Student: A phenylalanine, the first of an adjacent pair, stands out on a helix of our target, a helix-turn-helix domain-containing protein from Sneathia.

The target reads: MNIGERIKKIRKQKKLTLVELGEKIGLKKSTISRYEKNDINIPSDKLEKIAHALNVSPQYLLGFEEVQNDIDTSMLSDSQLKELDLILSTNNIMFFKGNKSSKESYEMLKNSITKVYINMLKDNNEL

The starting binder, a nanobody, reads: QVQLQESGGGLVQAGGSLRLSCAGSGRPSRIDTMAWFRQAPGKEREFVSSIDRRGGGEVYRDSVKGRFTIARDNAANAVYLQMNSLKPEDTAVYYCAADSLSSPTQYWGQGTQVTVSS

Predicted starting complex, target first:
Amino acid sequence: MNIGERIKKIRKQKKLTLVELGEKIGLKKSTISRYEKNDINIPSDKLEKIAHALNVSPQYLLGFEEVQNDIDTSMLSDSQLKELDLILSTNNIMFFKGNKSSKESYEMLKNSITKVYINMLKDNNEL
Amino acid sequence: QVQLQESGGGLVQAGGSLRLSCAGSGRPSRIDTMAWFRQAPGKEREFVSSIDRRGGGEVYRDSVKGRFTIARDNAANAVYLQMNSLKPEDTAVYYCAADSLSSPTQYWGQGTQVTVSS
Repeated sequence: MNIGERIKKIRKQKKLTLVELGEKIGLKKSTISRYEKNDINIPSDKLEKIAHALNVSPQYLLGFEEVQNDIDTSMLSDSQLKELDLILSTNNIMFFKGNKSSKESYEMLKNSITKVYINMLKDNNEL
Repeated sequence: QVQLQESGGGLVQAGGSLRLSCAGSGRPSRIDTMAWFRQAPGKEREFVSSIDRRGGGEVYRDSVKGRFTIARDNAANAVYLQMNSLKPEDTAVYYCAADSLSSPTQYWGQGTQVTVSS
């Protein structure tokens, strides 16, 4: 899936028209359509605006990530991040038993466990 | 120890719906995550959806968002997967899993077959 196809997929998931996305970032619908069709290159500053408007990372749009990652972990302490990393490593091994998994499935499991960990910390008043 | 049993699978036409259930038996304390995975013949097992112990933190793979809904019933000690607008590519054995974040203990069901015909 190329960058234009990723933009179109996410825009449709969020039920935005080409006009609506263009209005969020100051671009005409024709420009958005050409980006989505890969007819023109997307300047880096426009890519960042598109990512922001769609609430995804530029890395996801560029294809460096297989799964939309919208979980904010900036509130976690260094010790909490270390604990989360251990939990993620253990759960990947246990759920797949060391077998190869798709990158999408691994990333979705990582997001699932991260959300659970953060919610547990909130429930325990540790954030 | 926890034992998990899936049910609700079957044969359905494309566009149809199924509701999978996963019931736990035994002493299921400290289960922090329950999840659904699926595996088609010759393919890798893939994550479908998950939910935390308290019914929040739902996660879905992109290909099922808007069509599948995960929910849990703490009174019945069960988790469900409502599967709507089914497609032939959803055909797989669906597995329920449970995990504790504080322990390297996880539990799997034996799976239930879902077949979606065109």

Tutor: Every structure and outcome here is computed, and none is measured. Numbering is sequential along each chain, with no antibody scheme.

Student: Does leucine in place of Arg54, in the binder's CDR2 loop, make it a weaker binder?

Tutor: Yes, it is predicted to be weaker. Neither version docks convincingly, so contacts cannot say why. The start remains the incumbent, our best design so far.

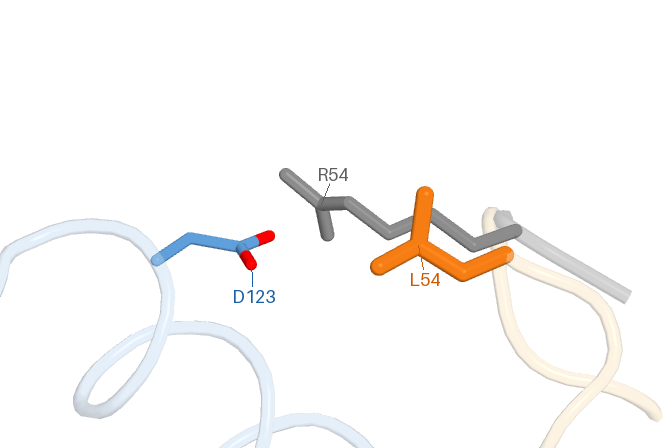
Leucine in place of Arg54, overlaid near target Asp123, with the old side chain gray, the new orange and target residues blue. The close-ups each come from a single predicted structure, whose polar contacts are dashed; a bond that most other predictions lack is treated as absent in the text.

Student: Does tryptophan in place of Thr105, in CDR3, outperform the incumbent?

Tutor: No, it underperforms in the prediction. The big ring leaves the binder's placement just as uncertain.

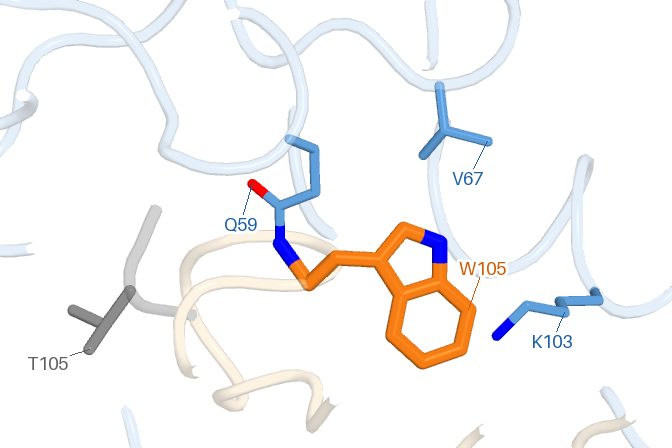
Tryptophan in place of Thr105, overlaid near target Gln59, Val67 and Lys103.

Student: Would histidine in place of Leu101, in CDR3, tighten or loosen the grip?

Tutor: Loosen it, as modelled. Histidine is more polar, but there is no reliable interface to interpret.

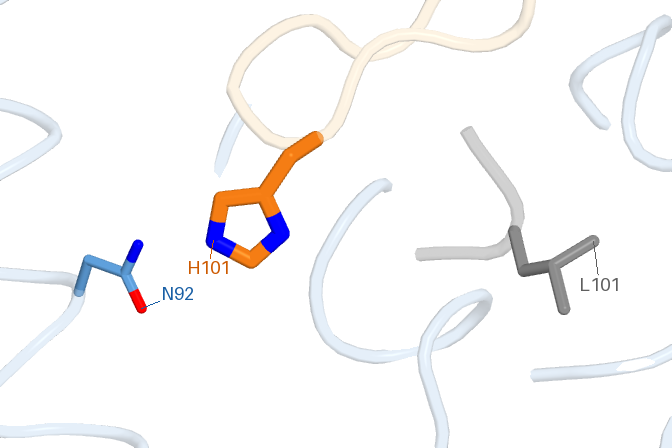
Histidine in place of Leu101, overlaid near target Asn92.

Student: Take one edit per CDR: leucine in place of Asp32, alanine in place of Gly57 and serine in place of Asp99. Is binding weaker?

Tutor: Yes, predicted binding is weaker. Two negative charges go, docking stays unresolved, and no single edit can be blamed.

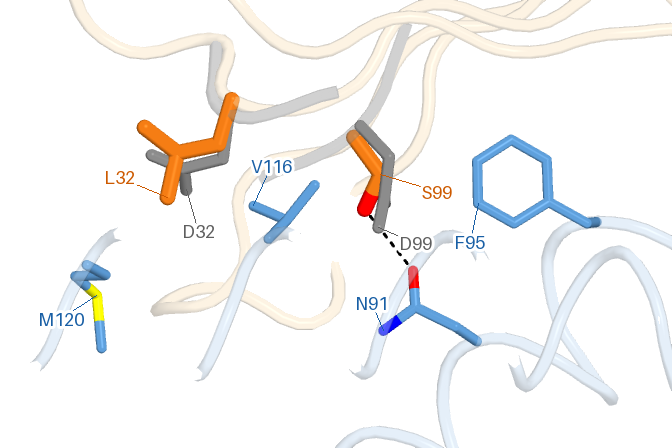
Serine in place of Asp99 and leucine in place of Asp32, with target Asn91, Phe95, Val116 and Met120.

Student: Does phenylalanine in place of Thr33, in CDR1, outperform the incumbent?

Tutor: Yes, it is predicted to, and it becomes the incumbent. The binder now settles into a definite position, its new ring against target Phe95, Leu109, Ile113 and Val116. A large nonpolar side chain probably covers this greasy patch as small, polar threonine cannot.

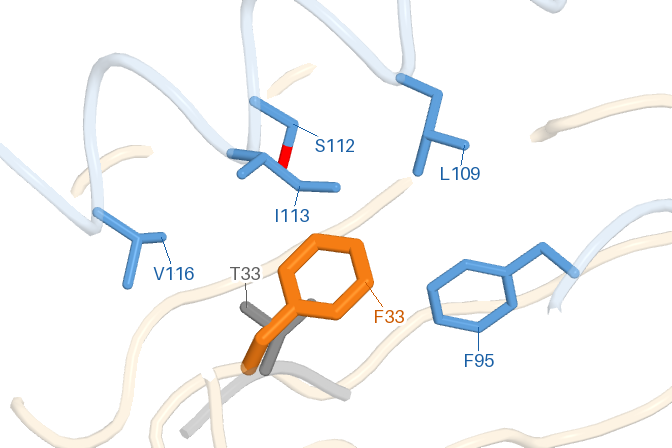
Phenylalanine in place of Thr33, with target Phe95, Leu109, Ile113 and Val116.

Student: Would tryptophan in place of Gln106, in CDR3, tighten or loosen the grip?

Tutor: Neither is expected, so the incumbent stays. Glutamine already lies against target Met94 and Phe95. Tryptophan also reaches Leu109, but among other shifts, binder Phe33 and Phe37 lose target Phe95 and Phe96, respectively. Gains and losses may cancel.

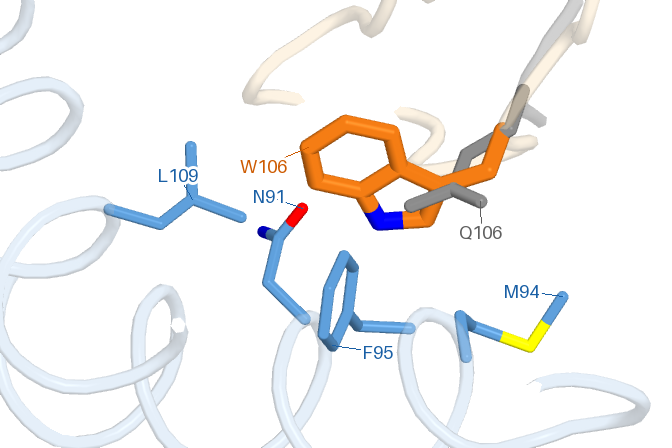
Tryptophan in place of Gln106, overlaid near target Met94, Phe95 and Leu109.

Student: Does arginine in place of Ser50, in CDR2, weaken binding?

Tutor: Yes, it is predicted to be far weaker. Serine hydrogen-bonds to target Ser112, whereas the arginine design has no dependable placement. A long, charged side chain probably cannot fit there.

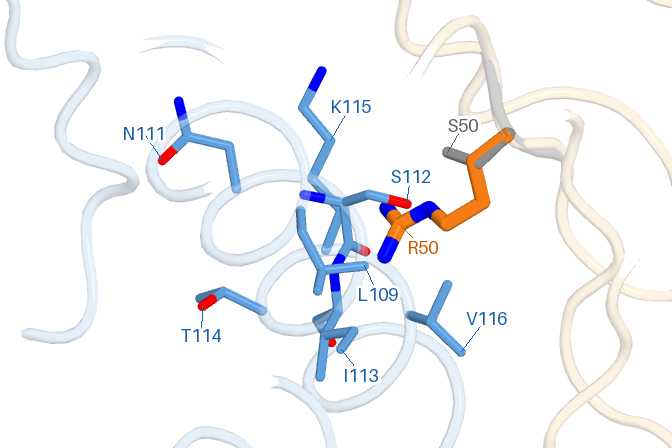
Arginine in place of Ser50, laid onto the earlier pose near target Leu109, Ser112 and Val116.

Student: Does serine in place of Arg54 outperform the incumbent?

Tutor: No, they perform alike in the model, and arginine stays. It touches target Asn119 and forms a salt bridge with Asp123, while serine makes no lasting contact. That bridge therefore seems dispensable.

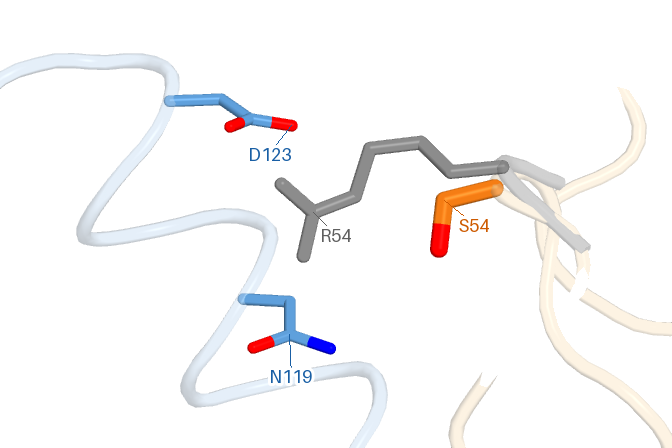
Serine in place of Arg54, with target Asn119 and Asp123.

Student: Would tyrosine in place of Gly57, in CDR2, tighten or loosen the grip?

Tutor: Tighten it, by prediction, giving a new incumbent. Glycine only grazes target Lys115, while tyrosine rests against Ile71, Asn111 and Lys115. The ring plausibly fills unused space, though contacts elsewhere shift too.

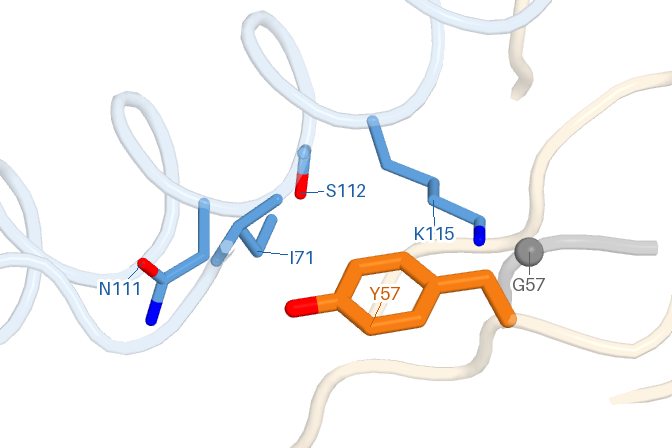
Tyrosine in place of Gly57, with target Ile71, Asn111 and Lys115.

Student: Does arginine in place of Ser102, in CDR3, make a weaker binder?

Tutor: Not weaker, just equivalent as computed, so it is not kept. Serine has no consistent partner; arginine forms salt bridges with target Glu83 and Glu126 and touches Met120. The cost of taking those charges out of water may offset the pairing.

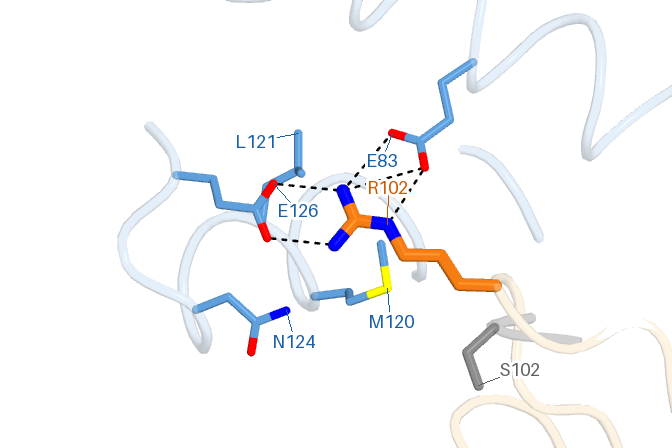
Arginine in place of Ser102, with target Glu83, Met120 and Glu126.

Student: Consider tyrosine in place of Asp32, tyrosine in place of Arg54 and proline in place of Gln106. Does that design outperform the incumbent?

Tutor: Yes, it outperforms in the prediction, and all three edits carry forward. Binder Asp32 touches only target Val116; Tyr32 adds Asn119, Met120 and a hydrogen bond to Asp123. Removing a negative charge near that aspartate may help. Binder Tyr54 stays against target Asn119 and trades the Asp123 salt bridge for a hydrogen bond. Binder Pro106 keeps target Met94 and Phe95 and adds Asn91. The credit cannot be divided among them.

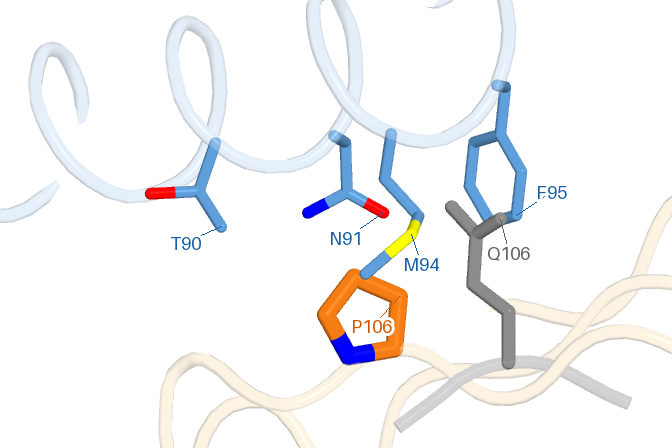
Proline in place of Gln106, with target Asn91, Met94 and Phe95.

Student: Would alanine in place of Asp99, in CDR3, tighten or loosen the grip?

Tutor: Loosen it greatly, the model predicts. Aspartate hydrogen-bonds to target Asn91; alanine gives that up and touches Phe95 instead. The bond may hold the loop in register, a job a methyl group cannot do.

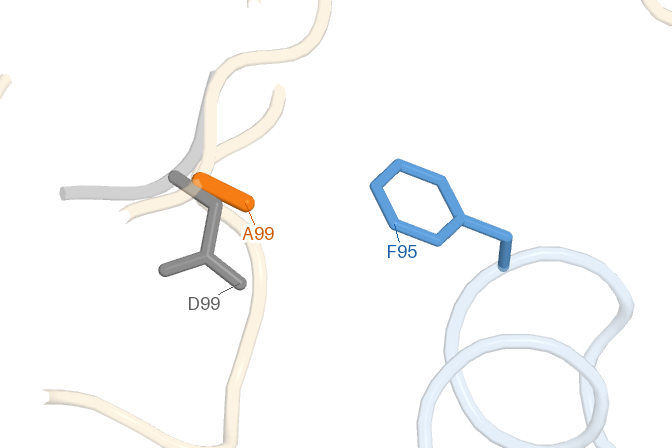
Alanine in place of Asp99, overlaid near target Phe95.

Student: Is binding weaker with leucine in place of Pro104, in CDR3?

Tutor: Not weaker, just equivalent in the prediction, so proline stays. It merely brushes target Thr90, while leucine meets Leu86 and Ile87. However, binder Tyr32 loses target Val116 and Asn119, and binder Phe33 trades Phe95 for Val116, perhaps cancelling the gain.

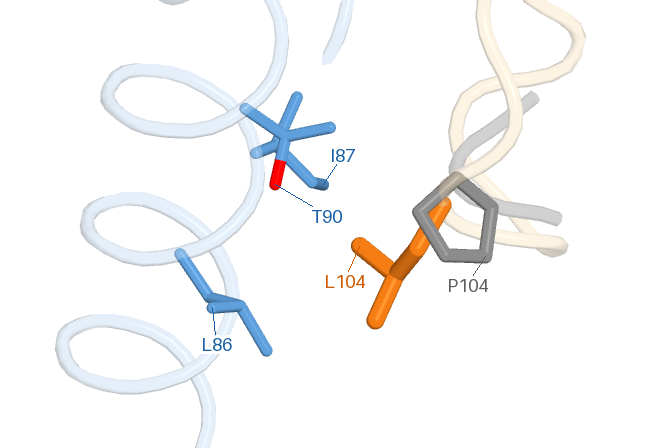
Leucine in place of Pro104, with target Leu86, Ile87 and Thr90.

Student: Does threonine in place of Glu58, in CDR2, outperform the incumbent?

Tutor: No, they are expected to perform alike, and the incumbent stands. Neither side chain steadily engages the target, which probably explains the tie.

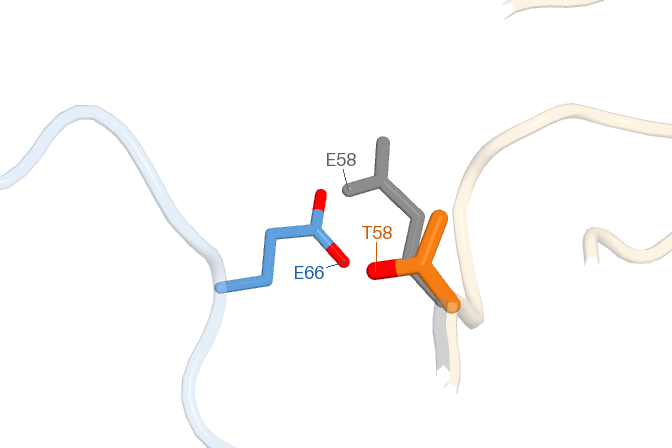
Threonine in place of Glu58, overlaid near target Glu66.

Student: Would methionine in place of Tyr57, tyrosine in place of Val59 and asparagine in place of Leu101 together tighten or loosen the grip?

Tutor: Loosen it sharply, as modelled, leaving no trustworthy docking. In the incumbent, Tyr57 covers target Ile71, Asn111 and Lys115, its CDR2 neighbor Val59 meets target Met108, and Leu101 nestles among target Ile87, Val116, Tyr117 and Met120. Polar asparagine seems ill suited to that greasy cluster, but any of the edits could be responsible.

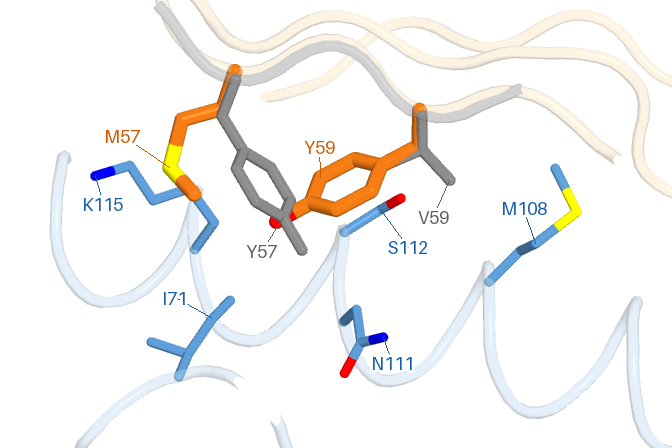
Methionine in place of Tyr57 and tyrosine in place of Val59, laid onto the earlier pose near target Ile71, Met108 and Lys115.

Student: Which design is best overall?

Tutor: The one carrying Tyr32, Phe33, Tyr54, Tyr57 and Pro106. It is predicted to bind far better than the start, with moderate confidence in its interface.

Its sequence is: QVQLQESGGGLVQAGGSLRLSCAGSGRPSRIYFMAWFRQAPGKEREFVSSIDRYGGYEVYRDSVKGRFTIARDNAANAVYLQMNSLKPEDTAVYYCAADSLSSPTPYWGQGTQVTVSS

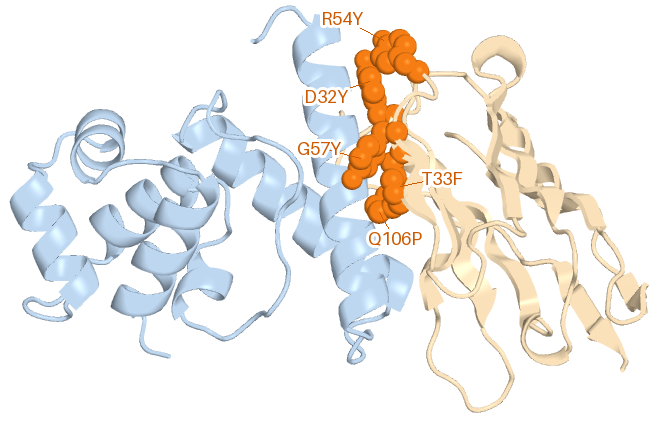
The final complex, with the target pale blue, the binder pale orange and side chains that differ from the start as orange spheres.

Student: So what does this target want from a binder?

Tutor: The predictions favor covering its nonpolar helical surface. That means an aromatic ring at binder position 33 against target Phe95, Leu109 and Ile113, and another at 57 against Ile71 and Lys115. Binder Leu101 adds nonpolar packing, and framework Phe37 and Trp108 help surround target Phe95. Tyrosines at 32 and 54, hydrogen-bonding to target Asp123, are supported only as a set with proline at 106.

They also favor keeping two short polar partners: binder Ser50 for target Ser112, and binder Asp99 for target Asn91. They argue against a bulky, charged residue at 50, removing the carboxylate at 99 and, less certainly, polar residues at 101. Extra salt bridges from 102 or added bulk at 104 or 106 bring no predicted gain, so more contact alone is not enough.